The target is a Uma2 family endonuclease from the PVC group of bacteria.

Target sequence: MFRPALQNRFCEDNISRRRLRFLAYLAGVPITIELPDLETQTSFNLARWAEILADPRLATLPDRIETDRYGRIVMTPPPGFVHSDRQGRIIGLLNERLRDGNALPECPLSTADGVKAIDVAWLAKGRAEFRDRPLVLTSAPEICIEVLSPSNRTAELTEKRALYFDAGATEVWICNLDGTTSFFVAPDHQVSTSSLCATFPQIIP

Starting nanobody, numbered sequentially along the chain: DVQLQASGGGSVQAGGSLRLSCVASQNISDFYTIGWYRQVPGSQRERVALILSDRTHYAGSVEGRFTISRDNAKNSIYLQMNNLKPEDSAVYYCRAKSDSVYWGQGTQVTVSS

Co-folded model of the target and the binder:
């Protein structure tokens, strides 16, 4: 069950400065909202994410929440057992095998297309976020991992890989529906094994 | 603001060697990862070599031929490229990552057969 909070449109006014505007509707009345340019997309994402985390109506929903580049809420169903089990197994394997960092679930990352929730993230030791405890990362984890569920679409995954690499990921992994792991070193460049974690298994049960 | 200056590119015949250098404007020990990427026109920028912590990692196509190293005292990152092939022709970019990602401006490597 999805409830989009806002319907958005672009204004055409960004030849030299990449400024964006959109038309939104509140109770049937059109309003114009100017979006920040690309240099400030991160500031917009951070402010919007803080609003979302503070909204008590969203806190009671079972859905996973992300945003897009316009701050619109993107909801997905809660995970099934297999997704959660694989997520936990991957975290355990990473923490066992990559002891110069830490793996965590559901890692929020500011991207060029809003805030995304990374299913499993591995962060190198010494990252300031462990001390500073921000609401959202602005530089991607070194390894970003998506655990597929049947509702995922190929185009969605391709887009997320590009966003994570753009935000600074070193590798992006996909745990496929059959439990196999695909390793990427660039948005469209798959390799047979991870050089960051060469012993990582090809199949997660 | 971090500045990365890449140099050492050029033209070489196949089988030759080049050494790329990248000088950072701040202490390179502050970065979580440092590395070299390359790009041919019309393609994505792709990882060539990287240092994460004290571990080095290489793309399969360059393993055994390329060596990444660093000199913290000189704030410099190096890529030694041996036994160069025409397929290695690209613009090479150094990359450093901490709380942000920084890229050098690139240096052209051209390998002629």
């Amino acid at each position: 069950m999805f409830r989009p909070a806002l319907q958005n449109r672009f204004c055409e006014d960004n030849i030299s400065r990449r400024r964006l505007r959109f038309l939104a509707y509140l109770a049937g009345v059109p309003i114009t909202i100017e979006l920040p340019d690309l240099e400030t997309q991160t500031s917009f994402n951070l402010a919007r994410w803080a609003e979302i985390l503070a909204d008590p109506r969203l806190a009671t929903l079972p859905d996973r929440i992300e945003t897009d580049r316009y701050g619109r809420i993107v909801m997905t169903p809660p995970p099934g057992f297999v997704h959660s089990d694989r997520q936990g197994r991957i975290i355990g394997l990473l923490n066992e095998r990559l002891r110069d960092g830490n793996a965590l679930p559901e890692c929020p990352l500011s991207t060029a297309d809003g805030v995304k929730a990374i299913d499993v993230a591995w962060l190198a030791k010494g990252r300031a976020e462990f001390r500073d405890r921000p609401l959202v990362l602005t530089s991607a984890p070194e390894i970003c991992i998506e655990v597929l569920s049947p509702s995922n679409r190929t185009a969605e995954l391709t887009e997320k890989r590009a966003l994570y690499f753009d935000a600074g990921a070193t590798e992006v992994w996909i745990c496929n529906l059959d439990g196999t792991t695909s390793f990427f070193v660039a948005p469209d460049h798959q390799v047979s094994t991870s050089s960051l974690c060469a012993t990582f298994p090809q199949i997660i049960p | 603001d971090v500045q990365l200056q890449a140099s050492g590119g050029g033209s070489v015949q196949a089988g030759g060697s080049l050494r790329l250098s990248c000088v950072a404007s701040q202490n390179i020990s502050d970065f979580y990862t440092i590395g070299w990427y390359r790009q041919v026109p019309g393609s994505q920028r792709e990882r060539v070599a990287l240092i994460l912590s004290d571990r080095t990692h290489y793309a399969g196509s360059v393993e055994g031929r390329f060596t990444i190293s660093r000199d913290n005292a000189k704030n410099s990152i190096y890529l030694q490229m041996n036994n160069l092939k025409p397929e290695d022709s690209a613009v090479y970019y150094c990359r450093a990552k901490s709380d942000s990602v920084y890229w050098g401006q690139g240096t052209q490597v051209t390998v002629s057969s």

All structures and binding effects described here come from computation, and none has been measured.

## Design 1: p.His57Phe

The binder's His57, in CDR2, rests against the target's Ser195 and Leu196 and hydrogen-bonds to the Ser195 backbone. With p.His57Phe, the binder is predicted to be a weaker hit than the running best, which at this point is the starting nanobody.

Phenylalanine touches the same residues, but its ring cannot make the hydrogen bond, and the binder's nearby Arg55 loses its bond to the Leu196 backbone. The site seems to reward a ring with polar atoms, so His57 stays.

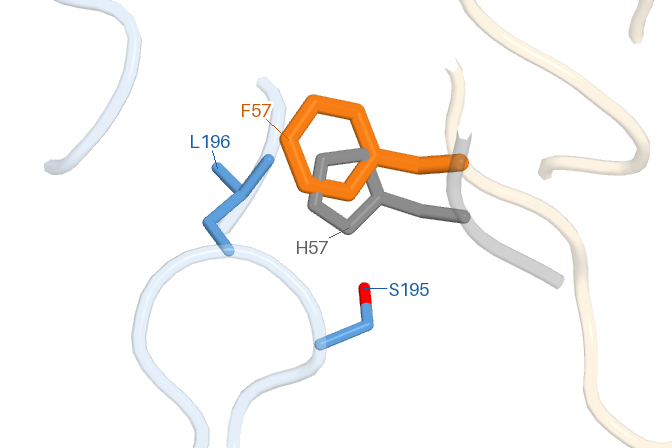
Close-up of p.His57Phe beside target Ser195 and Leu196, with the old side chain in gray, the new one in orange and target residues in blue. The close-ups each come from a single predicted structure, whose polar contacts are dashed; the discussion ignores those that don't recur across predictions.

## Design 2: p.Arg95Lys

In the binder's CDR3, Arg95 donates a hydrogen bond to the backbone of target Gly168. The p.Arg95Lys variant probably binds about as strongly as the running best.

Lysine only grazes Gly168 and Ala169, which suggests that the hydrogen bond is dispensable, at least while the positive charge remains. With nothing gained, the mutation is not kept.

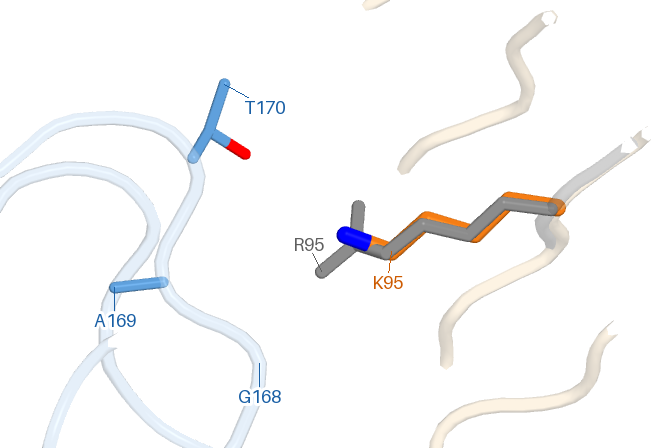
Close-up of p.Arg95Lys with target Gly168, Ala169 and Thr170.

## Design 3: p.Asp99Ile

The binder's Asp99, also in CDR3, sits near another negative charge, target Glu129. Predicted binding by the p.Asp99Ile variant trails that of the running best by a wide margin.

No reliable bound arrangement emerges, so there are no new contacts to inspect. Isoleucine removes the like charge, but a hydrophobic side chain may be a poor match for these polar surroundings. Asp99 stays.

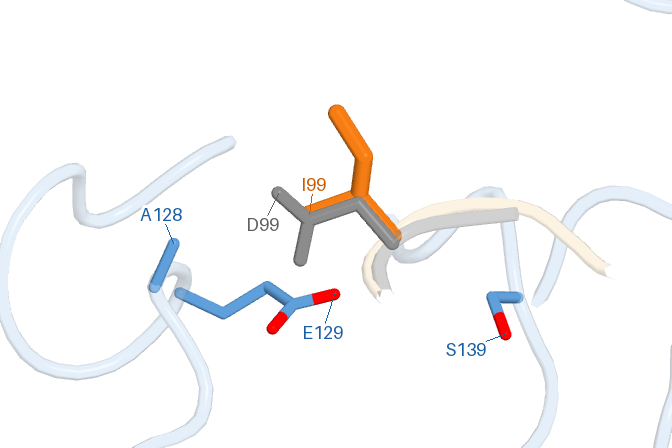
Close-up of p.Asp99Ile with target Ala128, Glu129 and Ser139.

## Design 4: p.Ser98Gln

Next along CDR3, the binder's Ser98 just brushes target Ser139. When p.Ser98Gln is applied, the predicted hold on the target should stay about the same.

Despite its longer reach, glutamine also does no more than brush Ser139. This side chain apparently has little to work with, and serine is retained.

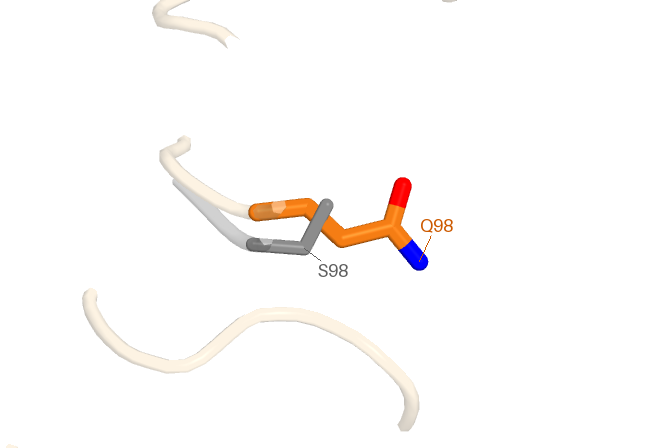
Close-up of p.Ser98Gln, with no target residue near enough to be drawn.

## Design 5: p.Asp99Thr

This mutation again replaces the binder's Asp99, the neighbor of target Glu129. The binder with p.Asp99Thr is a comparable hit to the running best in the predictions.

The backbone of Thr99 hydrogen-bonds to target Thr138 and the Ser139 backbone, while contacts elsewhere come and go. Threonine and isoleucine are both uncharged and branched near the backbone, so their different outcomes point to polarity as what matters. Removing the like charge brings no net benefit, and Asp99 remains.

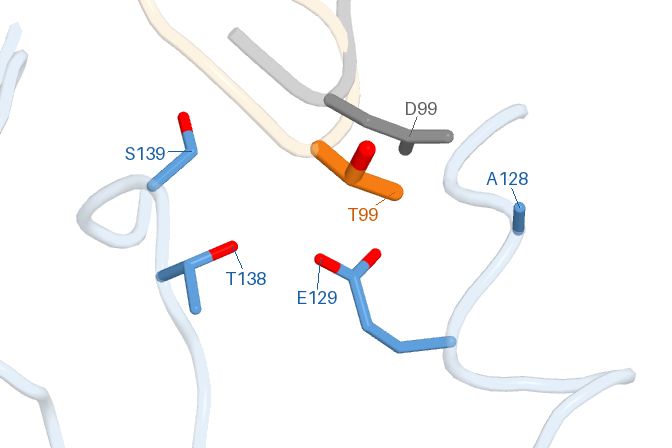
Close-up of p.Asp99Thr with target Ala128, Glu129, Thr138 and Ser139.

## Design 6: p.Val101Leu

The binder's Val101, late in CDR3, makes only glancing contact with target Ser139, Ala167 and Gly168. The p.Val101Leu variant is predicted to bind more strongly than the running best.

Leucine settles against Gly168. Glycine has no side chain to shield its backbone, and leucine's extra reach probably lets it cover that surface better than valine does. This design becomes the running best, and Leu101 is carried forward.

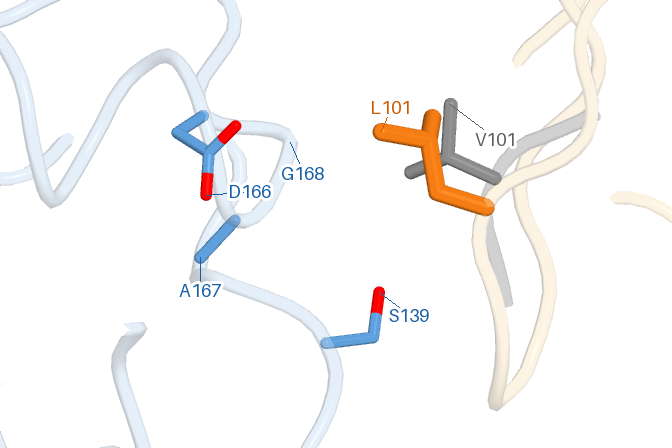
Close-up of p.Val101Leu with target Ser139, Asp166, Ala167 and Gly168.

## Design 7: p.Ser53Pro

Back in CDR2, the binder's Ser53 lightly touches target Asp100. Modelled binding by the p.Ser53Pro variant falls far behind that of the running best.

Proline leans on target Lys125, and the binder's Asp54 gains a salt bridge to that lysine. However, the binder's Leu52 loses contact with target Trp122 and Glu142. Proline's rigid backbone may reshape the loop, at a cost the new contacts cannot repay. The mutation is dropped.

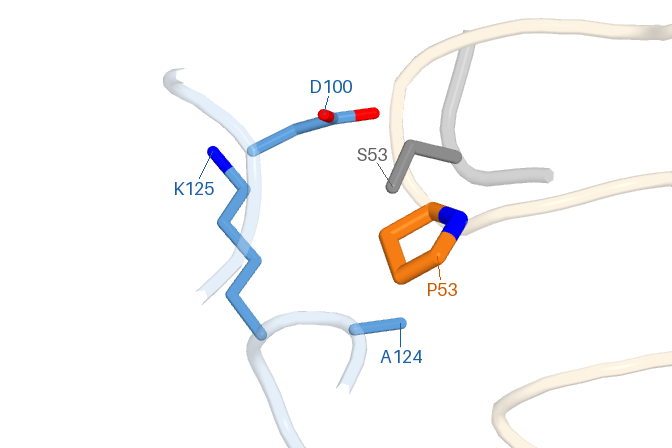
Close-up of p.Ser53Pro with target Asp100, Ala124 and Lys125.

## Design 8: p.Leu52Phe

The binder's Leu52, in CDR2, nestles against Trp122 and Glu142, both on strands of the target. With p.Leu52Phe applied, the interaction is expected to weaken.

Phenylalanine contacts Trp122 and Leu196 but no longer Glu142. Farther off, the binder's framework residue Glu46 loses a hydrogen bond to target His189. The flat, bulkier ring probably fits less well than leucine, which is retained.

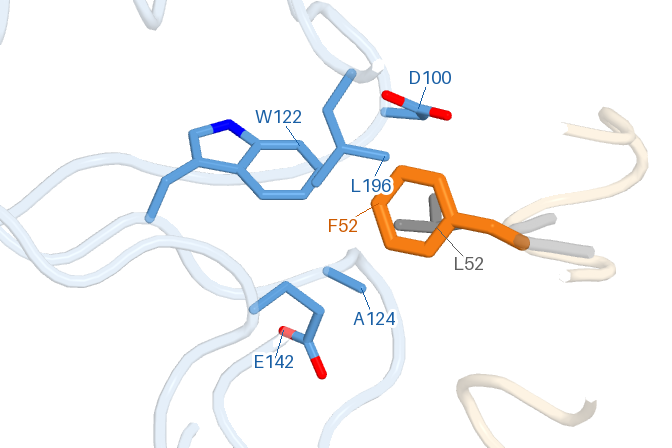
Close-up of p.Leu52Phe with target Asp100, Trp122, Ala124, Glu142 and Leu196.

## Design 9: p.Ser100Gly

The binder's Ser100, in CDR3, skims target Ser139. The binder with p.Ser100Gly is predicted to be a comparable hit to the running best.

Glycine makes no lasting contact with the target, and small gains and losses elsewhere appear to cancel. The serine side chain likely contributes little, but removing it offers no advantage, so it stays.

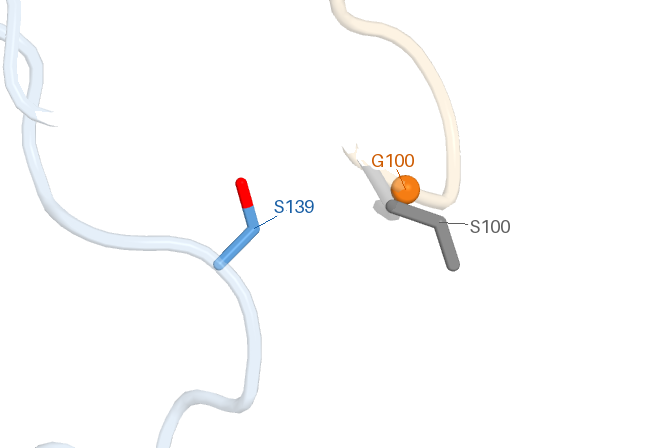
Close-up of p.Ser100Gly with target Ser139.

## Design 10: p.Arg55Tyr

In CDR2, the binder's Arg55 forms a salt bridge with target Asp100 and a hydrogen bond to the Leu196 backbone. The p.Arg55Tyr variant is predicted to bind far less strongly than the running best.

Its position on the target cannot be modelled with confidence. A plausible explanation is that tyrosine removes the positive charge facing Asp100 and puts a stiff ring in place of a flexible chain. Arg55 is kept.

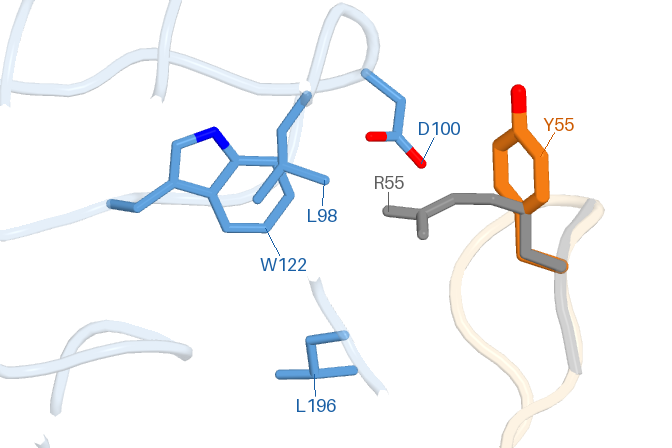
Close-up of p.Arg55Tyr, laid onto the earlier design's pose, with target Leu98, Asp100, Trp122 and Leu196.

## Design 11: p.Arg55Lys

Here lysine replaces the binder's Arg55, the partner of target Asp100 and the Leu196 backbone. Computed binding by the p.Arg55Lys variant resembles that of the running best.

Lysine has only slight contact with Asp100 and makes neither the salt bridge nor the hydrogen bond. A positive charge near the aspartate may therefore be enough, even without arginine's exact geometry. The running best is unchanged.

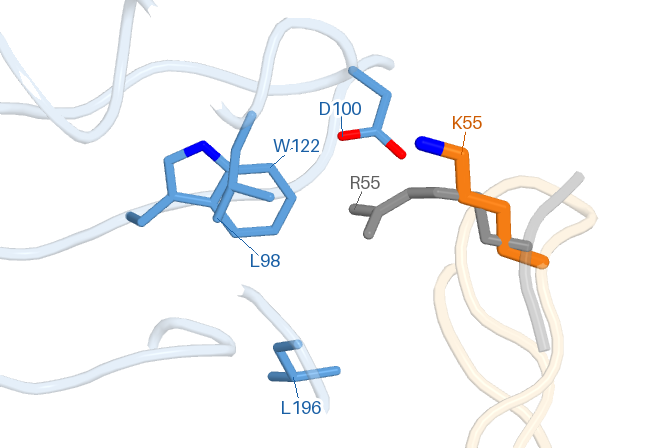
Close-up of p.Arg55Lys with target Leu98, Asp100, Trp122 and Leu196.

## Design 12: p.Leu101Tyr

The binder's Leu101 lies against target Gly168. When p.Leu101Tyr is applied, the predicted grip on the target weakens.

Tyrosine touches both Ala167 and Gly168 and hydrogen-bonds to the backbone of target Asp166, so the contacts alone do not explain the result. Perhaps leucine is already about the right size, and a large polar ring costs more to accommodate than it returns. Leu101 stays.

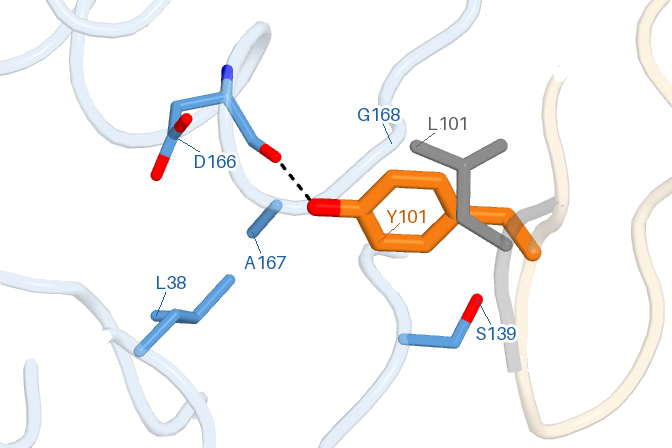
Close-up of p.Leu101Tyr with target Leu38, Ser139, Asp166, Ala167 and Gly168.

## Design 13: p.Ser98Pro

In the running best, the backbone of the binder's Ser98 hydrogen-bonds to target Ser139. The binder with p.Ser98Pro comes out as a comparable hit in the predictions.

Proline has no persistent target contact, and the binder's Arg95 loses its bond to Gly168, while its Leu101 gains contact with Ala167. With both glutamine and proline tolerated, position 98 looks permissive. The mutation is not carried forward.

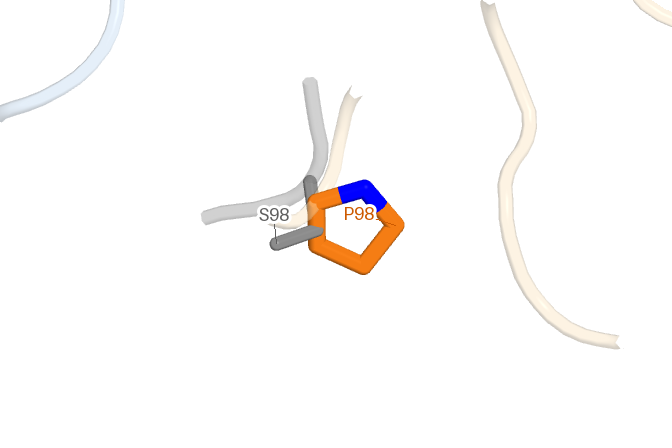
Close-up of p.Ser98Pro, with no target residue close enough to appear.

## Design 14: p.Arg55Asn

Asparagine now replaces the binder's Arg55, which bonds to target Asp100 and the Leu196 backbone. The p.Arg55Asn variant is expected to bind less strongly than the running best.

Like lysine, asparagine only grazes Asp100, but it is shorter and neutral. Taken together, the substitutions suggest that this position prefers a long, positively charged side chain, with tyrosine's bulk perhaps adding a further penalty. Arg55 remains.

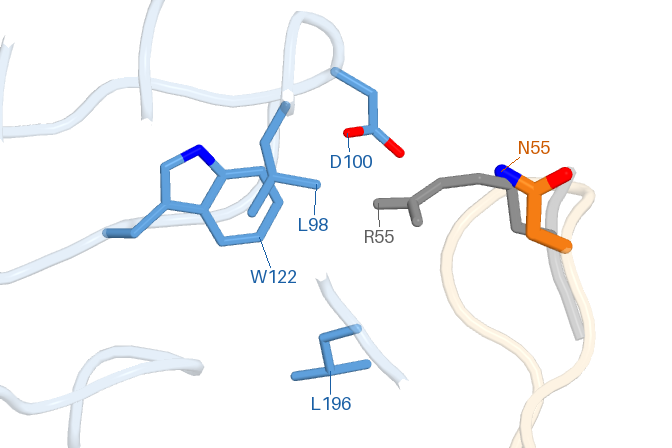
Close-up of p.Arg55Asn with target Leu98, Asp100, Trp122 and Leu196.

## Design 15: p.Leu52Ser

This mutation puts a small polar residue in place of the binder's Leu52, which rests on target Trp122 and Glu142. Predicted binding by the p.Leu52Ser variant lags far behind that of the running best.

The prediction yields no trustworthy complex. Serine is probably too small and polar to cover the tryptophan, giving up hydrophobic contact that both leucine and phenylalanine provide. The mutation is discarded.

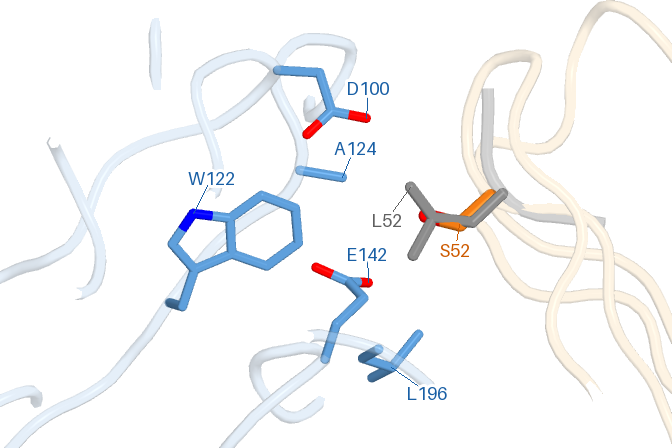
Close-up of p.Leu52Ser with target Asp100, Trp122, Ala124, Glu142 and Leu196.

## Design 16: p.Tyr32Trp

The binder's Tyr32, in CDR1, lies along target Arg127 and hydrogen-bonds to the Ala128 backbone. With p.Tyr32Trp, the modelled interaction with the target weakens.

Tryptophan spreads over Arg127, Ala128 and Glu129 without making that hydrogen bond, and the binder's Arg55 loses its bond to Leu196. Other designs shed these bonds at no apparent cost, so the larger ring may simply sit less comfortably against this loop. Tyr32 stays.

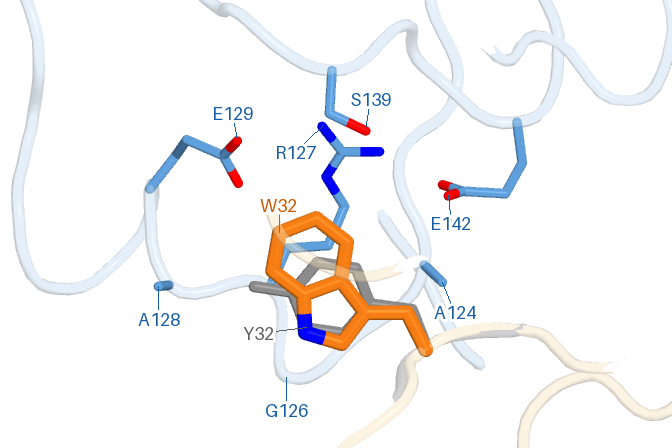
Close-up of p.Tyr32Trp with nearby target residues, including Gly126, Arg127, Ala128 and Glu129.

## Design 17: p.Leu52Tyr

Tyrosine now takes the place of the binder's Leu52, against target Trp122 and Glu142. The binder with p.Leu52Tyr is predicted to be a much weaker hit than the running best.

No dependable binding mode is found. Tyrosine adds a hydroxyl to the ring that already fared worse as phenylalanine, which may worsen crowding or bury a polar group. With serine also disfavored, the site appears to select for both size and hydrophobicity. Leu52 is kept.

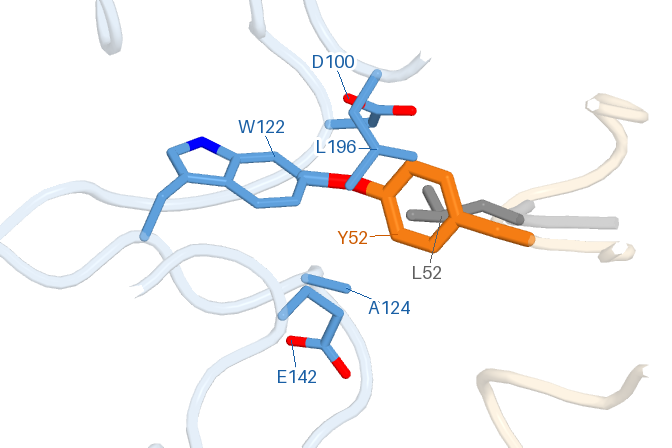
Close-up of p.Leu52Tyr with target Asp100, Trp122, Ala124, Glu142 and Leu196.

## Design 18: p.Ser53Asn

The binder's Ser53 has only marginal contact with target Asp100. The p.Ser53Asn variant is predicted to bind more strongly than the running best.

Asparagine sits against Asp100 and hydrogen-bonds to both its side chain and its backbone. The amide probably reaches partners that serine cannot, and unlike proline it leaves Leu52's contacts intact. Elsewhere, the binder's Tyr32 loses its bond to Ala128, and its Asp99 is no longer close to Glu129. Asn53 is kept, making this the new running best.

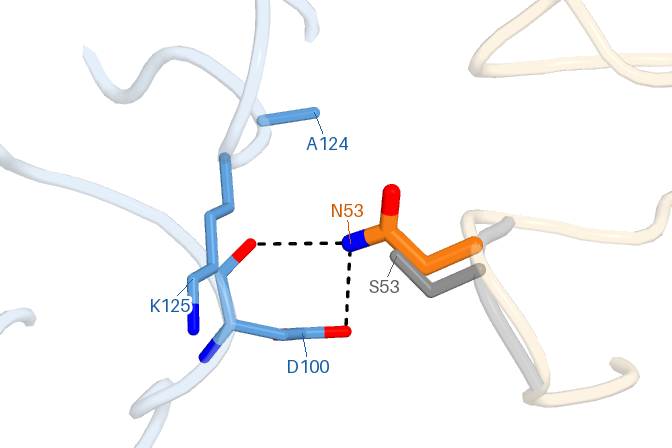
Close-up of p.Ser53Asn with target Asp100, Ala124 and Lys125.

## What the target wants

The best design overall combines p.Val101Leu and p.Ser53Asn. It is predicted to bind far better than the starting nanobody, and its interface is modelled with confidence.

Final sequence: DVQLQASGGGSVQAGGSLRLSCVASQNISDFYTIGWYRQVPGSQRERVALILNDRTHYAGSVEGRFTISRDNAKNSIYLQMNNLKPEDSAVYYCRAKSDSLYWGQGTQVTVSS

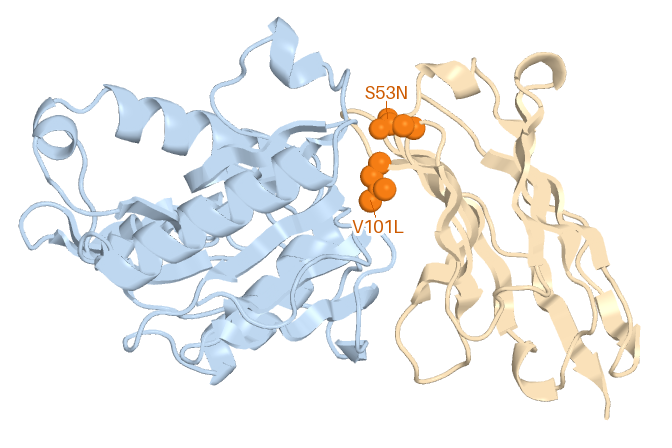
The whole final complex, with the target in pale blue, the binder in pale orange and the side chains that differ from the start as orange spheres.

The predictions are most selective about the binder's CDR2. They favor leucine at 52 against target Trp122, Glu142 and Leu196, and asparagine at 53 to hydrogen-bond with target Asp100. They also favor arginine or lysine at 55 near that same aspartate, and histidine at 57 to bond with the target's Ser195 backbone.

In the binder's other loops, they prefer tyrosine at 32 along target Gly126 and Arg127, and a mid-sized aliphatic leucine at 101 over target Gly168. Position 99 does best with a polar side chain, while 95 accepts lysine and 98 and 100 tolerate the changes tried.

Some contacts are never tested by mutation, so their importance is uncertain. The binder's Lys97 forms a salt bridge with target Glu142, and its framework residues Gln44, Glu46 and Arg47 engage target Asp188, His189 and Glu171, respectively.

The predictions argue against aromatic replacements at binder positions 32, 52, 55, 57 and 101, even where they add contacts. They also disfavor serine at 52, proline at 53, a neutral residue at 55 and isoleucine at 99. What they reward is a modest extension of a side chain that almost reaches the target, with chemistry to match the surface it meets.